The target is a cytochrome c from Pseudomonadota.

Target sequence: MKTQLALPTLLLTFAAMWSAPIHAAEADGRQLVEMPPEARAELRAEMLDFQTALHLIVGALAEQQFATAAEIGETKMGISAMGRHRNAAPNARPGMFMPNDMHAIARSMHTASSDFAKTAKSGDTSKALSSLSAVTGTCVACHRSYRIQ

Starting minibinder sequence: EDSKTLKLDNGYEIVIKNLNLSEESYKKALILLFDLFEMPPKEVDKGKKEIQEKLEEYGFEGIELKEIDVDSDDFTKLLEIFLKGYMKKLKEEN

Here is the predicted structure of the unmutated complex.
């Protein structure tokens, strides 16, 4: 009878140990940005399109397809891409709900992407990658500072 | 030649002049116009005035932002004029 009491006590302590690490993942220091569901959906769609564009840019640069990389950068991420939400109602425009500093980073991403497109046309891979690093730096600045969920 | 007529949905016409400016001027203008597009409604009237003044400082003439509803297709037409101008200067200067 005494040996069965020792086993249940050990199992309970193991269960408590397995539970604790899960709760530590909620210590998220990013600022929550509240926006309507329609604006969140538009922003998520835009983020997926930027991820696709970055993948295609890196692939184009790896093949020395500098004009292709430049075109993708300008049309998908650059200043030319800023009109994406033009037909959306105000509650579906993510920028309407961004804090000023977050909105400024979003502008910087578009300008850095247009600068990348100009740099990529030079045909120098090292300079193109350095300029692309500035683009991805804006992604890091925003994604390490803000969350929408 | 260096002008574009923006015909608004209500029939009013805005003639935007002095459009042969630099890529940099167009870049700055587009940033301001997109900021206006995403501006909270309470701030839009003041924003139109401030942005109008800056566009004039850059050299653009005849823009009448007060006549353009930012939520309308008329504002989209304005953006298209400036996007086309930017793309043209991007080609010419690179």
């Amino acid at each position: 009878m005494k040996t069965q009491l020792a086993l249940p006590t050990l199992l309970l302590t193991f269960a408590a140990m397995w539970s604790a690490p899960i709760h530590a993942a909620e210590a998220d220091g990013r600022q929550l940005v509240e926006m309507p569901p329609e604006a969140r959906a538009e922003l998520r769609a835009e983020m997926l399109d930027f991820q696709t564009a970055l993948h295609l840019i890196v692939g184009a640069l790896a093949e020395q397809q500098f004009a292709t990389a430049a075109e993708i950068g300008e049309t998908k991420m650059g200043i030319s891409a800023m009109g994406r939400h033009r037909n959306a109602a105000p509650n579906a425009r993510p920028g309407m709900f961004m804090p000023n500093d977050m909105h400024a980073i979003a502008r910087s991403m578009h300008t850095a992407s247009s600068d990348f497109a100009k740099t990529a046309k030079s045909g120098d891979t090292s300079k193109a990658l350095s300029s692309l690093s500035a683009v991805t730096g804006t992604c890091v600045a925003c994604h390490r500072s803000y969350r929408i969920q | 030649e260096d002008s574009k007529t923006l015909k608004l949905d209500n029939g009013y016409e805005i003639v935007i002049k002095n459009l042969n400016l630099s890529e940099e001027s167009y870049k700055k203008a587009l940033i301001l116009l997109f900021d206006l597009f995403e501006m909270p409604p309470k701030e839009v009237d003041k924003g139109k005035k401030e942005i109008q003044e800056k566009l004039e400082e850059y050299g653009f003439e005849g823009i009448e932002l007060k006549e353009i509803d930012v939520d309308s297709d008329d504002f989209t037409k304005l953006l298209e004029i400036f996007l086309k101008g930017y793309m043209k200067k991007l080609k010419e200067e690179n």

All structures and effects on binding described here come from computation, not from measurement.

The first variant carries F37Q, and the predicted effect is strongly positive. Phe37, in the binder's helix 1, lies against the target's His85, Arg86 and Arg93. Gln37 gives up His85, stays against both arginines and adds a hydrogen bond to the backbone of Arg86. In helix 3, the binder's Thr76 and Leu79 also gain contacts with this target loop. A slim, polar amide probably suits the loop better than a rigid ring. The replacement is carried forward.

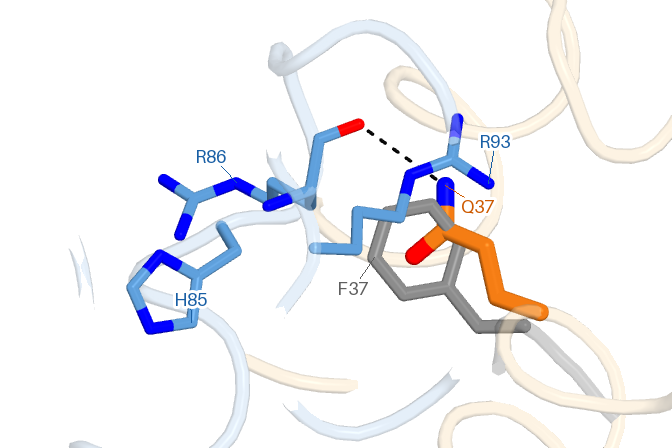
F37Q beside the target's His85, Arg86 and Arg93, with the old side chain in gray, the new one in orange and target residues in blue. Throughout, dashed lines are the polar contacts of just the one model drawn; a bond that most other predictions lack is treated as absent in the text.

With Q37Y at the same position, the design ranks far lower. Tyrosine forms hydrogen bonds to the backbone of the target's His85 and Arg86, but the binder's main-chain bond to Arg93 is lost. Bonding to the Arg86 backbone is evidently not enough, so the size and flexibility of glutamine may matter too.

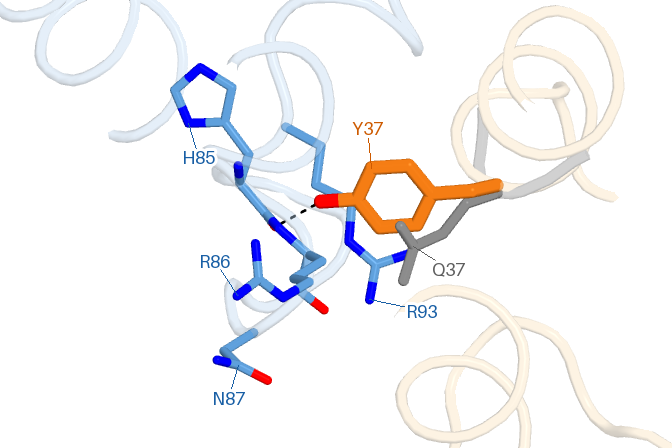
Q37Y with the target's His85, Arg86, Asn87 and Arg93.

E80P has a strongly negative predicted effect. Glu80, in the binder's helix 3, forms a salt bridge with the target's Arg86, whereas proline makes no lasting contact. Proline also lacks a backbone amide hydrogen and may disturb the helix.

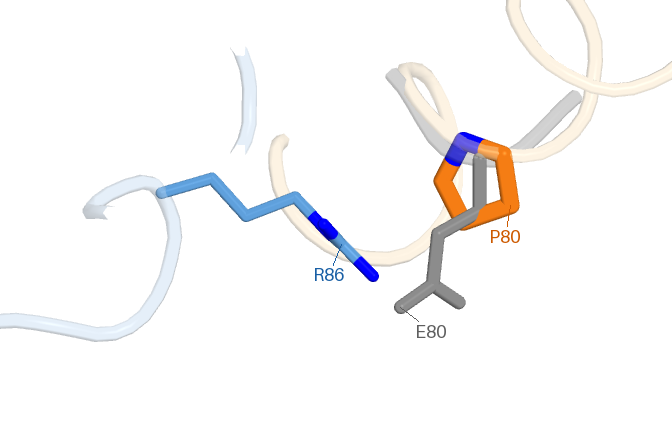
E80P and the target's Arg86.

The variant E23M also ranks far lower. Glu23, in the binder's helix 1, pairs with the target's Lys118, and uncharged methionine finds no stable partner. The binder's Ile31, Asp35 and Glu38 gain contacts, but these apparently cannot make up for the salt bridge.

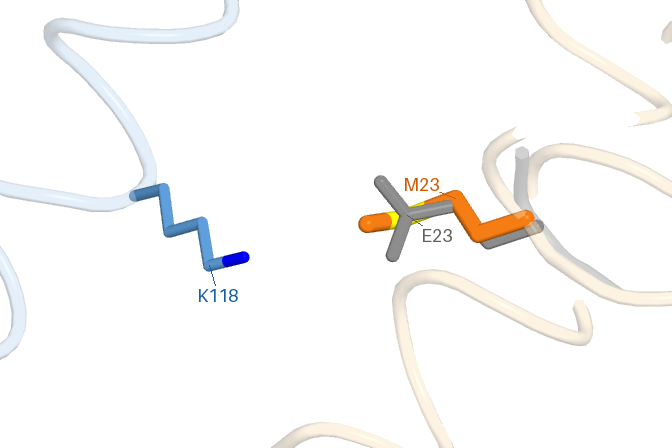
E23M and the target's Lys118.

For F34Y/Q37W, both in helix 1, the predicted effect is strongly negative. Tyr34 touches the target's Met82 and Gly83 just as phenylalanine does. Trp37 loses the hydrogen bond to the Arg86 backbone, and the loop contacts that the binder's Thr76 and Leu79 gained with glutamine disappear. A bulky ring at position 37 is the likelier cause, although the pair does not separate the two effects.

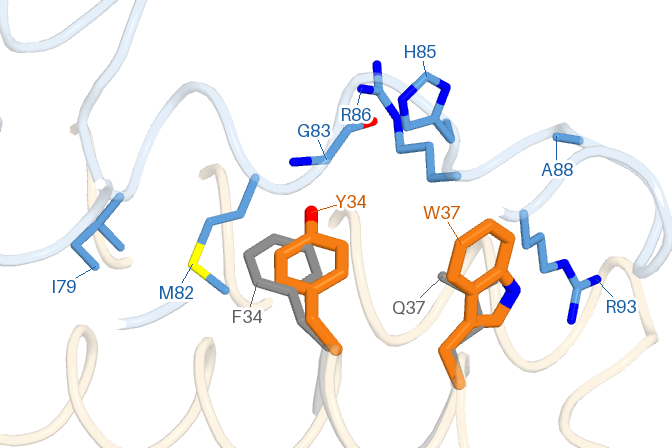
F34Y/Q37W with the target's Met82, Gly83, His85, Arg86 and Arg93.

E38R/V70Q ranks far below the best design so far. Like the glutamate it replaces in helix 1, Arg38 touches the target's Gly95 and hydrogen-bonds to His103, and it adds a bond to the Gly95 backbone. Val70, in a binder loop, only grazes the target's Arg93, and Gln70 has no stable contact. The binder's Gln37 also loses its packing against Arg93. Reversing a charge near an arginine-rich surface may be costly, but the contacts do not single out either replacement.

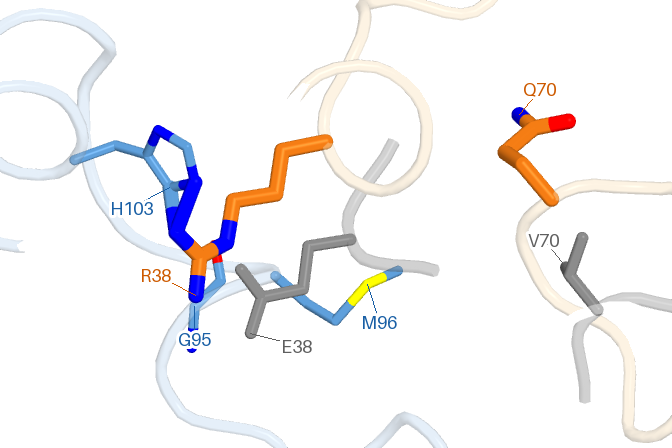
E38R/V70Q with the target's Gly95, Met96 and His103.

The helix 3 pair Y86V/M87E likewise ranks far lower. The binder's Tyr86 spans the target's Glu74 and Ile79, while the shorter valine reaches only Glu74. Glu87 loses methionine's faint contact with the target's Ser80. The binder's Glu23 also leaves Lys118 and ends up near the like-charged Glu74, which suggests that the binder has shifted on the target.

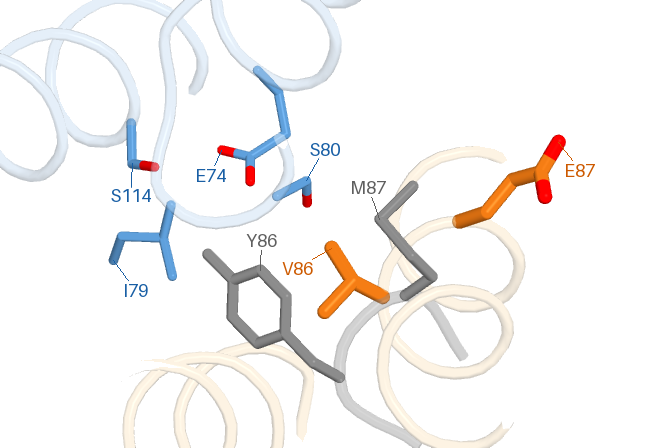
Y86V/M87E with the target's Glu74, Ile79, Ser80 and Ser114.

The predicted effect of E80R is negative. The salt bridge to the target's Arg86 is lost, and the binder's Thr76 no longer rests against that residue. Arginine suits helices well, so this result points to the value of the negative charge itself at position 80.

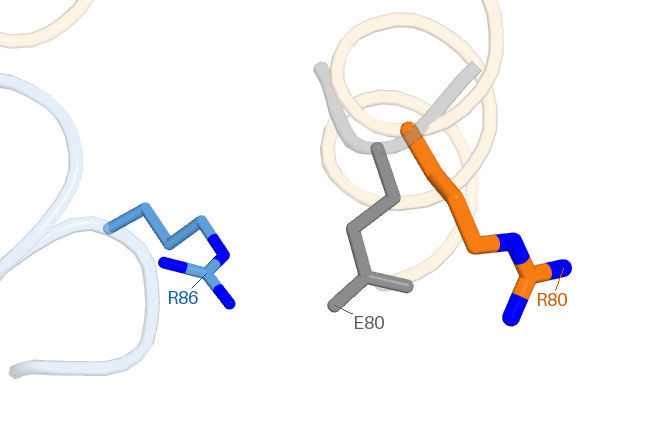
E80R and the target's Arg86.

Combining L30Y/E80L gives a much lower rank. In helix 1, Leu30 touches the target's Ile79, whereas Tyr30 contacts Met82 and hydrogen-bonds to its backbone. Leu80 merely brushes the target's Arg86. The missing salt bridge fits the earlier results at position 80, but the tyrosine's share in the outcome is unknown.

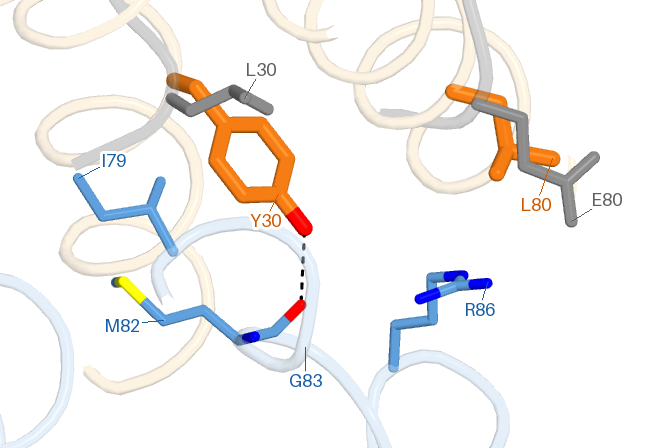
L30Y/E80L with the target's Ile79, Met82, Gly83 and Arg86.

Next comes T76V, whose predicted effect is positive. Thr76, in helix 3, lies against the target's Arg86 and hydrogen-bonds to Asn87. Valine has nearly the same shape, with a methyl group in place of the hydroxyl, and packs against both residues. The binder's Ile31 also gains contact with the target's Met82. A hydrogen bond at the surface competes with water, so nonpolar packing may be worth more here. Val76 is retained.

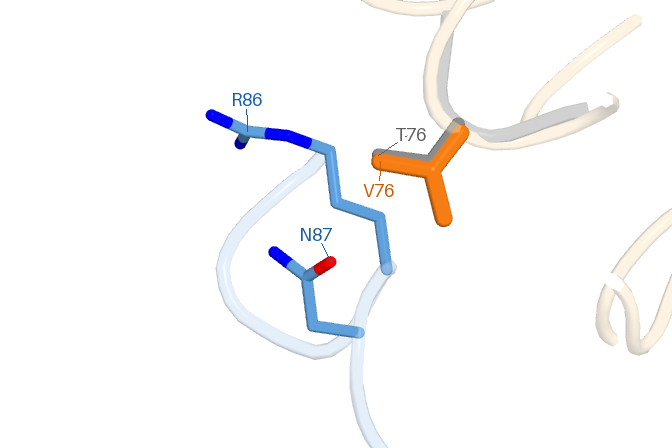
T76V with the target's Arg86 and Asn87.

The variant F34Y/L79Y ranks higher still. Tyr34 keeps phenylalanine's contacts with the target's Met82 and Gly83 and now extends to His103 and Arg107. In helix 3, Tyr79 preserves leucine's contact with the target's Arg86 and adds a hydrogen bond to the Met82 backbone. The binder's Leu30 loses the target's Ile79, but the longer reach of the tyrosines appears to outweigh this. Neither can be credited alone, and both join Gln37 and Val76 in the best design so far.

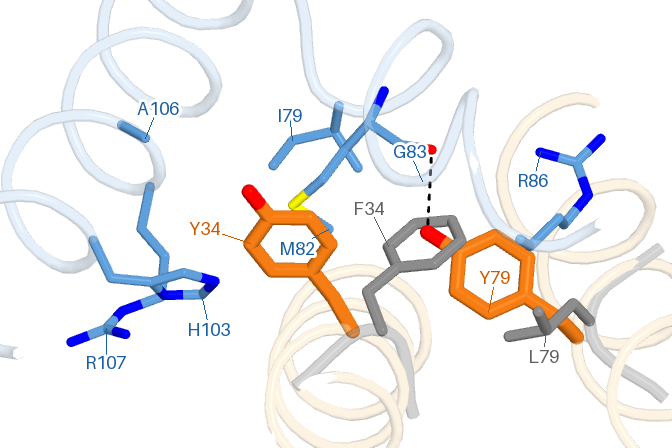
F34Y/L79Y with the target's Met82, Gly83, Arg86, His103 and Arg107.

On this background, Q37Y/E80Y has a strongly negative predicted effect. Tyr37 touches more of the target loop, including Gly83 and His85, but lacks glutamine's bond to the Arg86 backbone. Tyr80 gives up both the salt bridge and the packing with Arg86, and the binder's Val76 loses that arginine too. Both changes echo earlier losses at these positions.

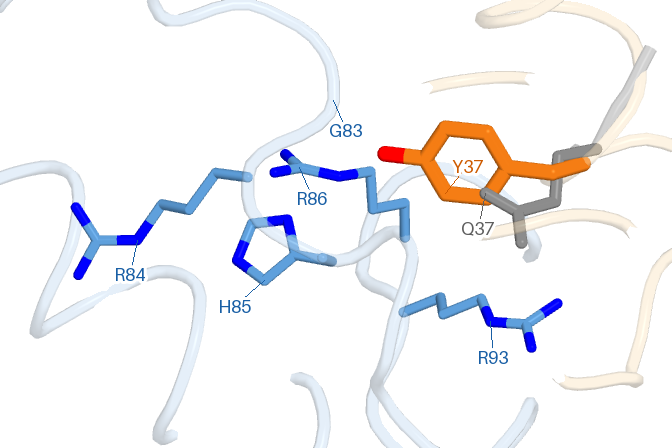
Q37Y with the target's Gly83, His85, Arg86 and Arg93.

With E38N, the predicted effect is neutral. Asn38 stays against the target's Gly95 and Met96, exchanging the hydrogen bond to His103 for one to the Met96 backbone, while the binder's Tyr34 takes over bonding to His103. A negative charge thus seems dispensable here. With nothing gained, Glu38 stays.

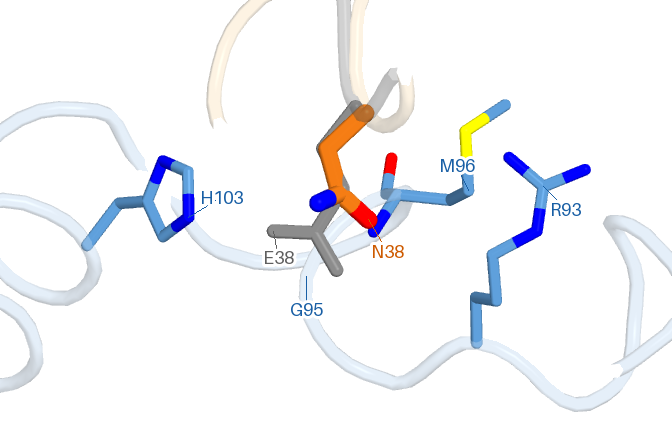
E38N with the target's Gly95, Met96 and His103.

I31A/E80P ranks far lower. Ile31, in helix 1, covers the target's nonpolar Ile79 and Met82, whereas alanine touches Arg107 instead. Pro80 again has no hold on the target's Arg86, and the binder's Gln37 loses its bond to that residue's backbone. Because proline alone was already very unfavorable, the cost of alanine cannot be judged.

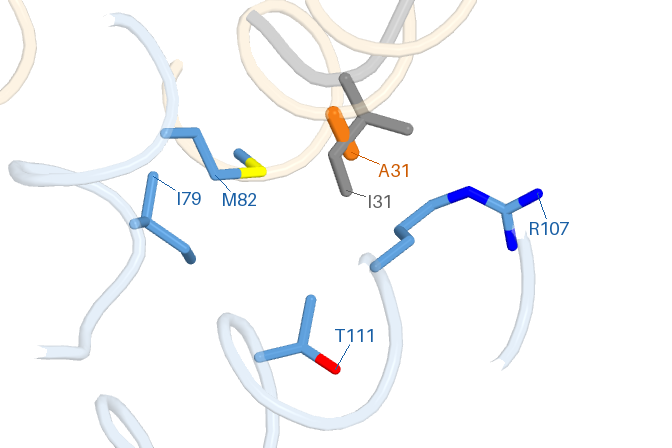
I31A with the target's Ile79, Met82 and Arg107.

For E23W, the predicted effect is negative. Tryptophan lies against the target's Lys118 but cannot form glutamate's salt bridge. Although the binder's Tyr86 gains a hydrogen bond to the target's Ser114, the charge pair appears to be worth more.

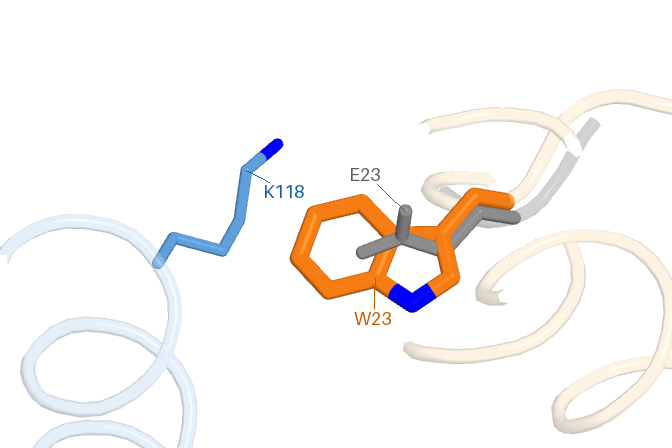
E23W and the target's Lys118.

The helix 3 variant Y79K/L83F ranks far lower. Before the change, the binder's Tyr79 bonds to the target's Met82 backbone and touches Arg86, and Leu83 rests on the target's Ser80. Afterward, the binder cannot be placed reliably on the target, so there are no new contacts to interpret. Lysine might be repelled by Arg86, or phenylalanine might be too bulky beside Ser80.

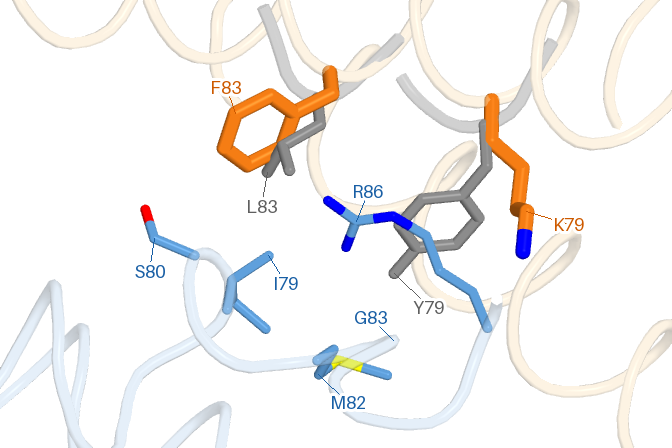
Y79K/L83F with the target's Ser80, Met82, Gly83 and Arg86.

E23I/V76L lowers the rank. Leu76 touches the target's Arg86 and Asn87, as valine does, while Ile23 loses the salt bridge to Lys118 and finds no other partner. The result fits the other replacements of Glu23, though a contribution from leucine cannot be excluded.

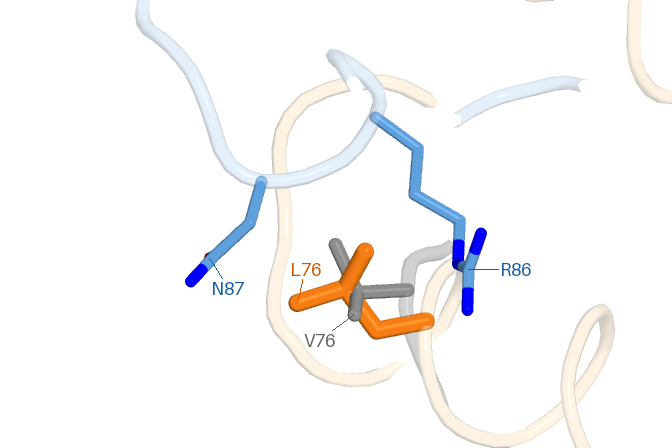
V76L with the target's Arg86 and Asn87.

The predicted effect of Y86A is strongly negative. The binder's Tyr86 hydrogen-bonds to the target's Glu74 and lies against Ile79, and alanine does neither. As with Y86V/M87E, the binder's Glu23 leaves Lys118 and approaches Glu74, which pairs with the binder's Lys27. Seeing this shift after a single replacement suggests that the large ring helps hold the binder in register.

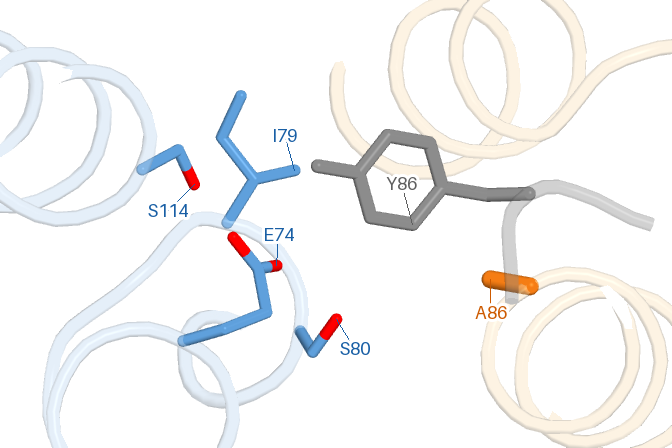
Y86A with the target's Glu74, Ile79, Ser80 and Ser114.

The best design overall carries F34Y/F37Q/T76V/L79Y. It ranks far higher than the starting design, and its interface is predicted with confidence.

Final sequence: EDSKTLKLDNGYEIVIKNLNLSEESYKKALILLYDLQEMPPKEVDKGKKEIQEKLEEYGFEGIELKEIDVDSDDFVKLYEIFLKGYMKKLKEEN

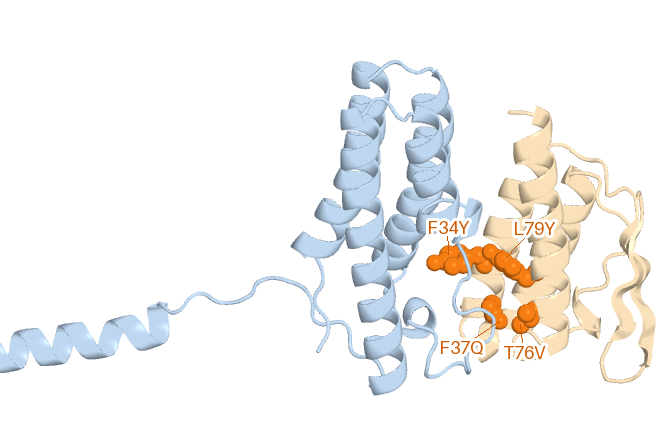
The final complex, with the target in pale blue, the binder in pale orange and the side chains that differ from the start as orange spheres.

Against this target, the predictions favor a binder whose helices 1 and 3 together surround the loop carrying the target's Arg86. That loop is best met by glutamine at binder position 37, a small nonpolar valine at 76 and glutamate at 80. Tyrosines at 34 and 79 are favored as a pair, combining broad contact with a hydrogen bond to the target's backbone. Farther along the interface, the binder needs glutamate at 23 for the target's Lys118 and a large side chain such as tyrosine at 86 for Glu74 and Ile79. The binder's Asp35 and Asp71 also pair with the target's Arg107 and Arg93, although neither was varied. Position 38 accepts either glutamate or asparagine.

The predictions disfavor aromatic rings at binder position 37, loss of the negative charge at 23 or 80, proline at 80 and a small side chain at 86. An added hydrogen bond does not by itself improve predicted binding; the side chain must also fit its site and leave the neighboring charge pairs intact.